Shaping a nanobody against the mRNA interferase RelE/StbE

A lone tryptophan sits on a helix near the start of the mRNA interferase RelE/StbE from Pseudomonadota. Together with a nearby strand and a second helix, it forms a largely hydrophobic surface bordered by charged residues, and this is where our 112-residue nanobody is modelled to sit. All structures and outcomes described here are computed predictions that no experiment has verified.

Target sequence: MKTYELKFRKNALKEWNRLDATVRRQLSRKLMERLVEPRVESARLSDMPGCYKIKLVASGYRLIYQVIDGELVVLVIAIGKREADAAYRKAHIRLK

Starting nanobody: EVQLVESGGGLVQAGGSLRLSCVASGITISEYLMAWYRQPPGNERDWVATIAGGMAVYADSVKGRFTVSRDNAKNTLYLQMNSLEPEDTATYYCWDYWDNIWGQGTLVTVSS

Predicted structure:
Amino acid sequence: MKTYELKFRKNALKEWNRLDATVRRQLSRKLMERLVEPRVESARLSDMPGCYKIKLVASGYRLIYQVIDGELVVLVIAIGKREADAAYRKAHIRLK
Amino acid sequence: EVQLVESGGGLVQAGGSLRLSCVASGITISEYLMAWYRQPPGNERDWVATIAGGMAVYADSVKGRFTVSRDNAKNTLYLQMNSLEPEDTATYYCWDYWDNIWGQGTLVTVSS
């Protein structure tokens, strides 16, 4: 089973750096799981091919990542609060 | 201010072992998503391993030979490298995803 390298787009890394430690810890645990099995069907974003989400129900944060099989990379595209689909809109803009 | 300082590199024969250290200041590594990368001479940086909490994920090229661990009391991340091959020759860096900070690197040379 292949494992994936974790990378961040520049603006996603800025969003990551602004998170409090608890949110970062929770997202980190989920990201580590995705580095082993990144294509989780229930988390797939249908209008962004190859992209998936991680959500933290209690804090309301969403993280959007893209799976790049040719390079074995999980690329974090956007992080934001659920309100107004901020992470989703950011990811849409950044992938264009 | 966050700093990462790698050490433990050196010259070793193929089949040998080395243990690298990354001492962190300004962050508590037990709470952070961290990684080891390496840069072979004349090439781009390659991912080696990522660690968060009690979990570690390794690149396929090093699985079974390299082990990441940490000592929270010393705020230090380790990379135990066994069964070294000449292709492992590189400058090794620890990486902090939180602050986007590289250490200075430590050179590992594996001779055949």

Residues are numbered sequentially along each chain, without an antibody numbering scheme. In the starting model, the binder's L33 rests against that tryptophan, W16, and against target L6. The binder's CDR2 loop covers target M32 and L35, while its framework and CDR3 run along the strand. Each variant is built on the best design so far and compared with it.

We begin with I51L+Y58K, both in CDR2, and predicted binding strength is lower than for the starting design. The binder's I51 only grazes target M32, while Y58 hydrogen-bonds to target T3 through its backbone. The variant has no reliable placement on the target, so its new contacts are unknown, and neither replacement can be singled out. Both are dropped.

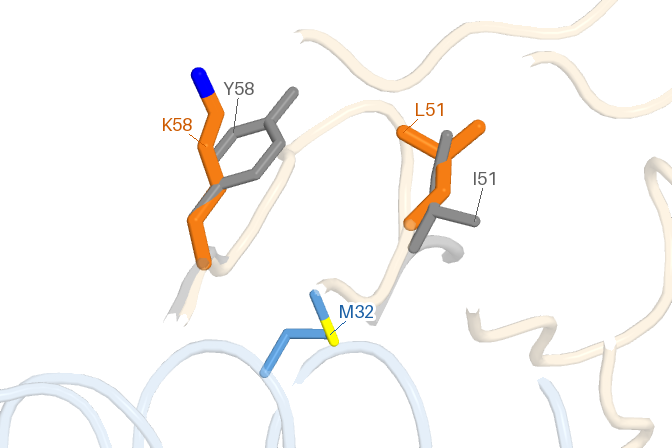
I51L+Y58K laid onto the earlier pose near target M32, with old side chains in gray, new ones in orange and target residues in blue. Dashes in these pictures mark polar contacts in a single prediction; the text follows the consensus of the predictions, so the two can differ.

T50Q, also in CDR2, produces looser predicted binding. The binder's small threonine fits against target M32 and L35. Glutamine is longer and brings a polar amide to this greasy spot, which may be why the model cannot settle on a pose. T50 stays.

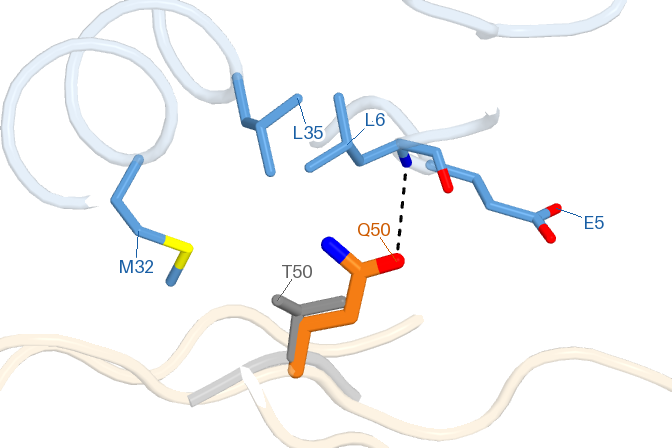
T50Q with target E5, L6, M32 and L35.

What E31N does to modelled binding is reduce it. In CDR1, the binder's E31 forms a salt bridge with target R25. A shorter, neutral asparagine cannot supply that charge pairing, although without a dependable pose for the variant we cannot tell whether this is the cause. We keep the glutamate.

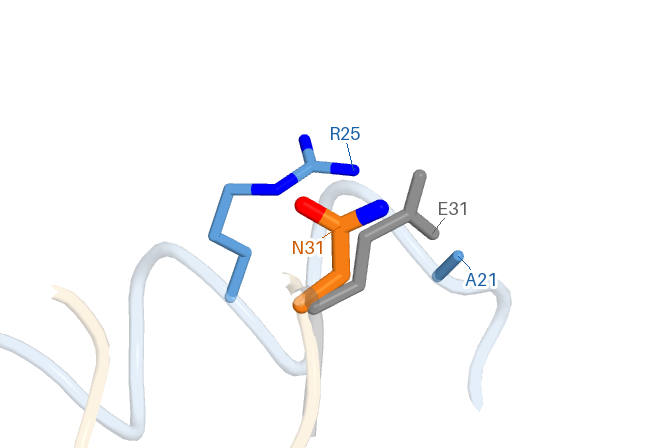
E31N laid onto the earlier pose, with target A21 and R25.

After A59L, the predicted affinity is lower. The binder's A59, at the end of CDR2, makes only glancing contact with target T3, and the leucine variant docks in no convincing way. So faint a contact does little to explain the loss, and the alanine remains.

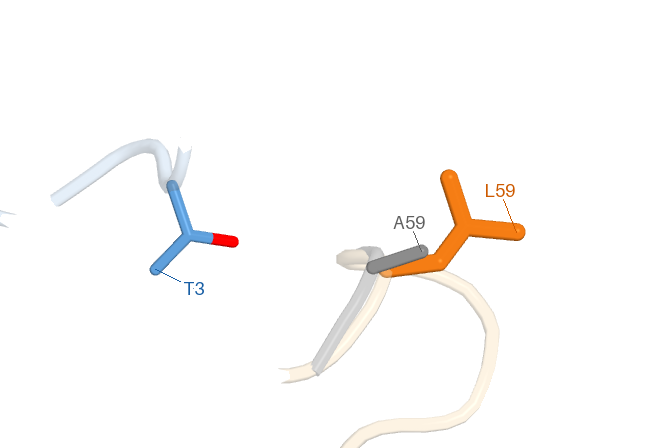
A59L laid onto the earlier pose beside target T3.

With L33R, expected affinity is compromised. In CDR1, the binder's leucine lies against target L6 and W16, in the hydrophobic middle of the site. Arginine would bring a charge where it is probably costly to bury, and no clear pose emerges. The replacement is discarded.

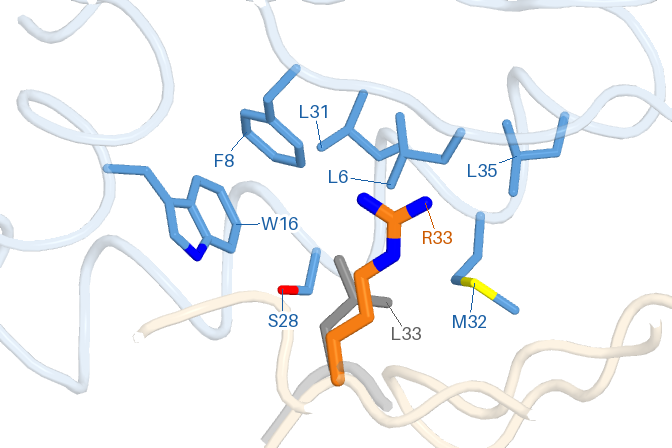
L33R laid onto the earlier pose among target L6, F8, W16, M32 and their neighbors.

Our calculations indicate that Y97P, in CDR3, disfavors complex formation. The binder's tyrosine hydrogen-bonds to the backbone of target L6 and packs against L6 and F8. Proline has no hydrogen-bond donor and constrains the loop, either of which might leave the variant as poorly placed as it is. It is not carried forward.

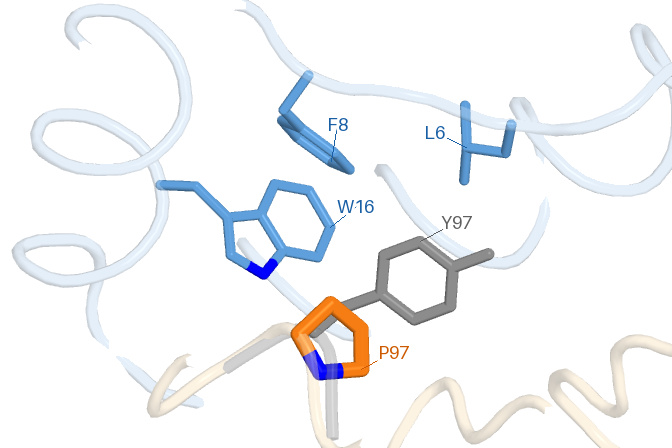
Y97P laid onto the earlier pose, with target L6, F8 and W16.

Modelled binding for L33W seems weaker than for the best design so far, still the starting sequence. Tryptophan is hydrophobic like the binder's leucine but much larger, and the fit against target L6 and W16 gives way to an uncertain pose. Position 33 appears to care about size as well as polarity, and it keeps its leucine.

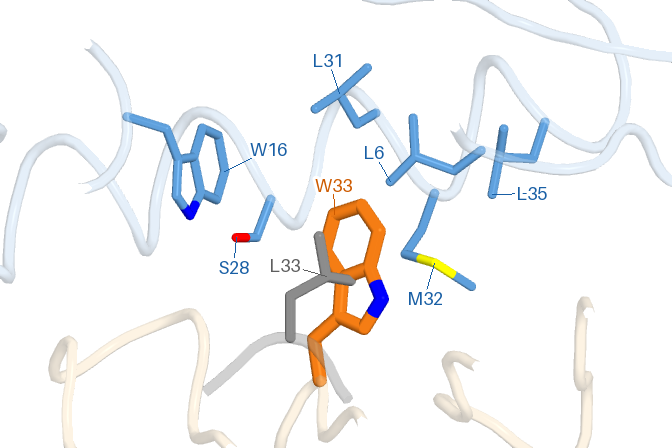
L33W with target L6, W16, S28, L31, M32 and L35.

L33F+Y97D produces looser computed binding. Both original binder residues lean on target L6, with L33 also reaching W16 and Y97 reaching F8. The variant puts a ring and a negative charge beside this hydrophobic cluster and finds no stable arrangement. Either could be responsible, and we keep neither.

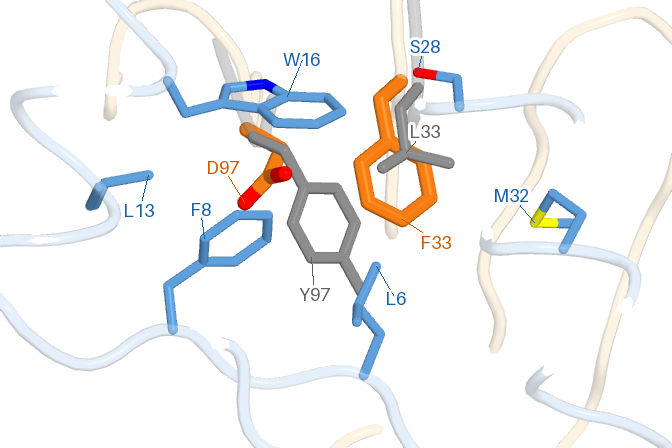
L33F+Y97D with target L6, F8, L13, W16, S28 and M32.

What Y58N does to predicted binding is improve it. The binder's asparagine keeps the backbone hydrogen bond to target T3, which needs no particular side chain. The differences lie elsewhere: framework residue D60 now packs against target K2 and hydrogen-bonds to both the side chain and backbone of T3, while the salt bridge from binder E31 to target R25 disappears. Asparagine may let this stretch settle closer to the start of the target chain. Simply removing the ring may not be enough, since the earlier lysine, paired with I51L, brought no gain. Y58N becomes the best design so far.

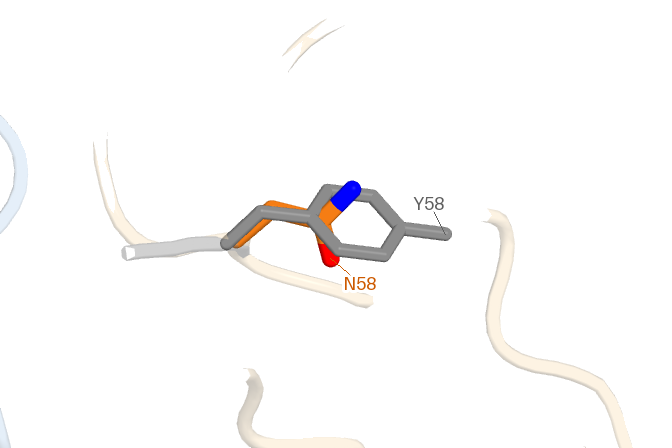
Y58N, with no target residue close enough to be drawn.

After E31N+I51M, the predicted affinity is much lower. The binder's E31 now only brushes target R24, and I51 hardly reaches M32, yet the variant loses any well-defined pose. These contacts do not account for so large a drop, and there is no longer a salt bridge at position 31 to blame. Both replacements are dropped.

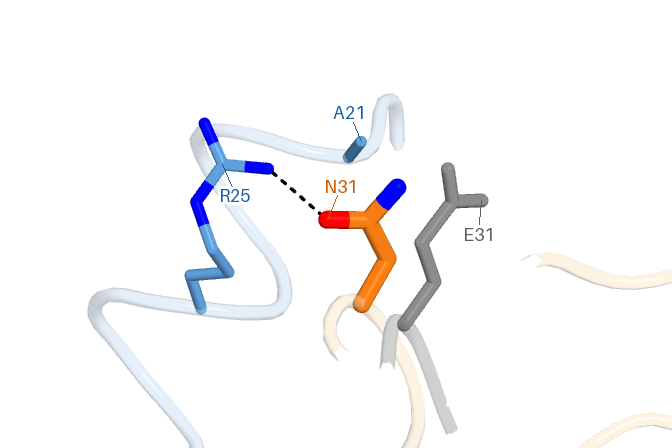
The E31N replacement of this variant, with target A21 and R25.

For T50L, expected affinity is severely compromised. Leucine might look a natural partner for target M32 and L35, which the binder's threonine touches, but the model cannot place the variant with confidence. Since polar glutamine also lowers predicted binding, a shortage of room is the simplest inference. T50 is retained.

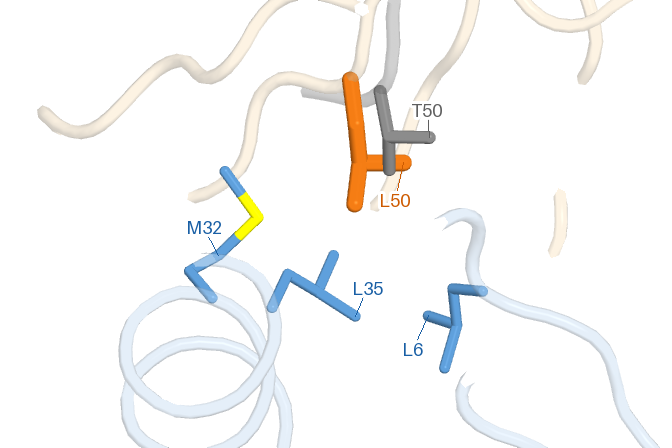
T50L with target L6, M32 and L35.

Our calculations indicate that L33Y+T50Y strongly disfavors complex formation. In the best design so far, the binder's L33 packs against target L6 and F8, and T50 against M32 and L35. The tyrosine variant has no trustworthy pose. Crowding would agree with the earlier results at both positions, though the pair does not show which matters more. Neither is kept.

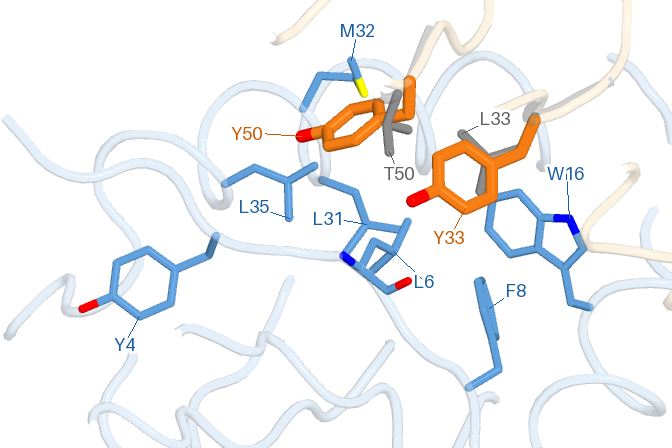
L33Y+T50Y laid onto the earlier pose, with target Y4, L6, F8, W16, L31, M32 and L35.

Predicted binding strength for Y97N is far higher than for the best design so far. The binder's asparagine gives up the tyrosine's hydrogen bond and packing, and only skims target K7 and F8, but the whole nanobody shifts. Its L33 moves from target L6 to K7, A52 comes to rest on F8, and the backbone of G53 hydrogen-bonds to W16. In the framework, Y37 loses its packing against target E5, and W47 its packing against T3.

The gain probably comes from this new seating, which the bulky tyrosine may have blocked. Shrinking the residue does not seem sufficient, given the earlier results with proline and with aspartate alongside L33F. A small, neutral, polar side chain may be what suits the edge of the target's strand. We carry Y97N forward with Y58N.

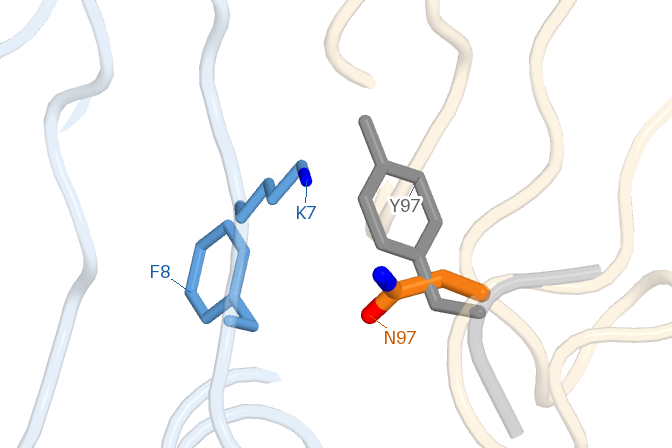
Y97N beside target K7 and F8, with the old binder laid onto the new pose.

E31D produces much looser predicted binding. In the shifted pose, the binder's E31 lies just within reach of target L13 and N17. Aspartate keeps the charge and is only a little shorter, yet the variant's placement becomes unreliable. The contacts offer no explanation, and E31 stays.

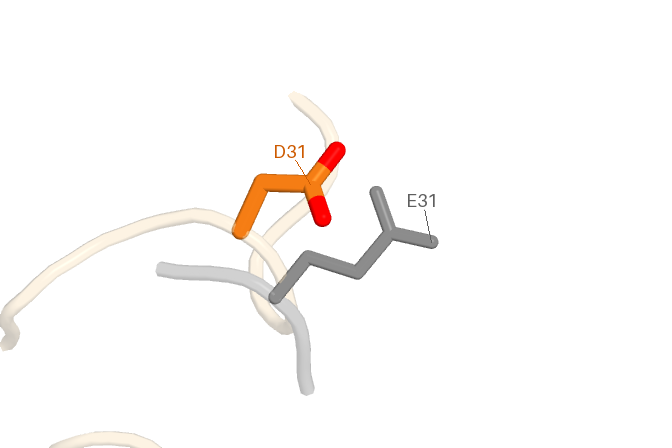
E31D, with no target residue near enough to be drawn.

What W98D does to modelled binding is reduce it sharply. In CDR3, the binder's tryptophan hydrogen-bonds to the backbone of target F8 and spreads over R9, K10 and L13. Aspartate scarcely touches K10 and L13 and forms no salt bridge, despite the positive charges nearby. Binder N97 picks up a hydrogen bond to the F8 backbone, and the backbone of E31 gains one to target N17, but A52 leaves F8 and G53 loses its bond to W16. The new bonds apparently do not make up for what is lost, so the replacement is dropped.

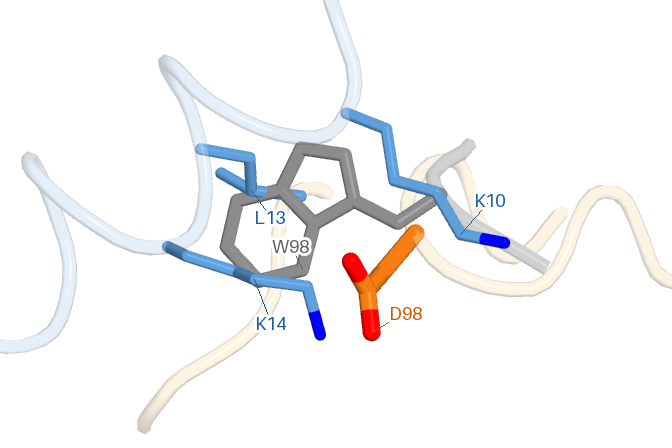
W98D near target K10, L13 and K14, with the old binder laid onto the new pose.

After T50D+G53K, the computed affinity is far lower. The binder's T50 now sits loosely by target E5 and L6, while G53 bonds to W16 through its backbone. Aspartate could be repelled by E5, and lysine adds bulk where the loop approaches the helix. With no credible pose and both changes made together, these remain guesses. Neither is kept.

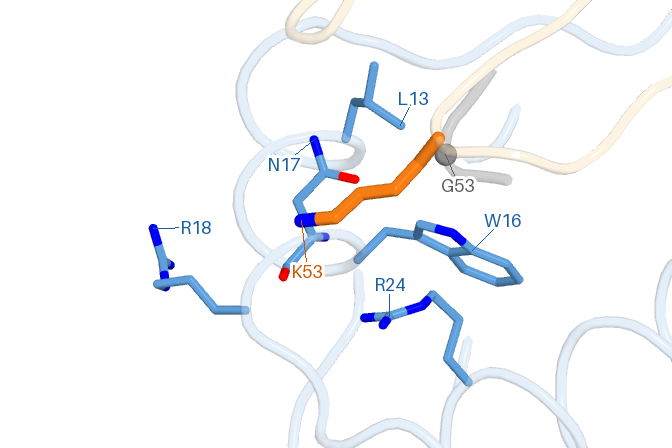
The G53K replacement of this variant laid onto the earlier pose, with target L13, W16, N17, R18 and R24.

For W98D+N100D, predicted affinity is heavily compromised. The binder's D98 packs only against target K10, a fraction of the surface that tryptophan covers, and position 100 makes no lasting contact before or after. Binder N97 again bonds to the backbone of target F8, while A52 loses F8 and V57 loses L6. The extra negative charge does not rescue W98D, and we set the pair aside.

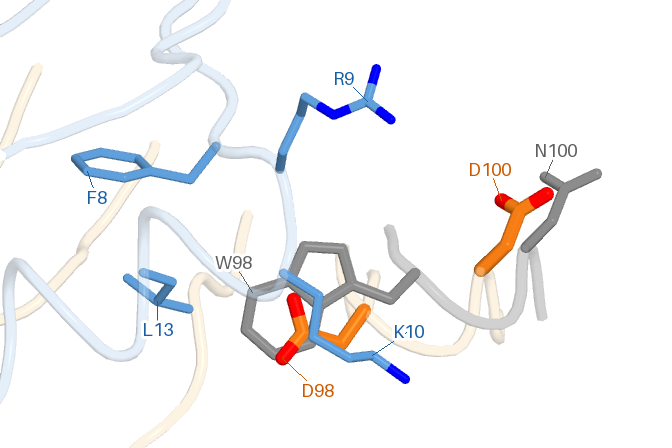
W98D+N100D with target F8, R9, K10 and L13.

Our calculations indicate that A52L+W98N favors complex formation. In CDR2, where the binder's alanine touches only target F8, leucine reaches F8, L13 and W16. N98 keeps some packing against target K10 and L13, and N97 takes over the hydrogen bond to the F8 backbone. The backbone of binder E31 bonds to target N17 and L33 regains L6, while G53 loses its bond to W16 and V57 leaves L6. Leucine plausibly fills hydrophobic space as neutral asparagine preserves contact at the rim, but neither is tested alone, so the credit belongs to the pair. Both are kept.

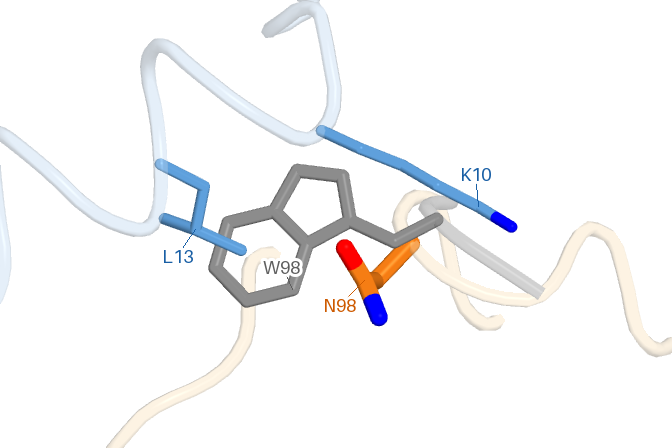
The W98N replacement of this variant beside target K10 and L13, with the old binder laid onto the new pose.

The best design overall is therefore A52L+Y58N+Y97N+W98N. It has a confidently modelled interface and is predicted to bind far better than the starting nanobody.

Final nanobody: EVQLVESGGGLVQAGGSLRLSCVASGITISEYLMAWYRQPPGNERDWVATILGGMAVNADSVKGRFTVSRDNAKNTLYLQMNSLEPEDTATYYCWDNNDNIWGQGTLVTVSS

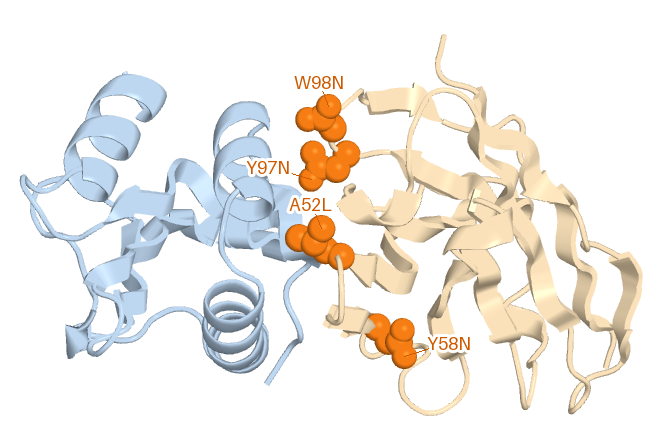
The whole final complex, with the target in pale blue, the binder in pale orange and the side chains that differ from the start as orange spheres.

Against this target, the predictions favor flexible, nonaromatic hydrophobic side chains over the center of the site. The binder's L33 covers target L6, K7 and F8, and L52 lies against F8, L13 and W16. Binder M55 spans target L6, W16, S28, L31 and M32, with V57 beside it on M32 and L35. Along the strand, binder W47 packs against target Y4 and E5, and W95 against K7. Of these binder positions, only 33 and 52 were varied.

Around that center, the predictions favor polar groups that can form hydrogen bonds: binder D60 to target T3, Y37 to E5, N97 to the backbone of F8, and the backbone of E31 to N17. Asparagine suits binder positions 58 and 97, and also 98 when paired with L52. The predictions disfavor rings or arginine at 33, larger or charged residues at 50, proline at 97 and aspartate at 98, however inviting the target's nearby lysines look. They also favor leaving E31 and A59 alone, for reasons that the contacts do not reveal.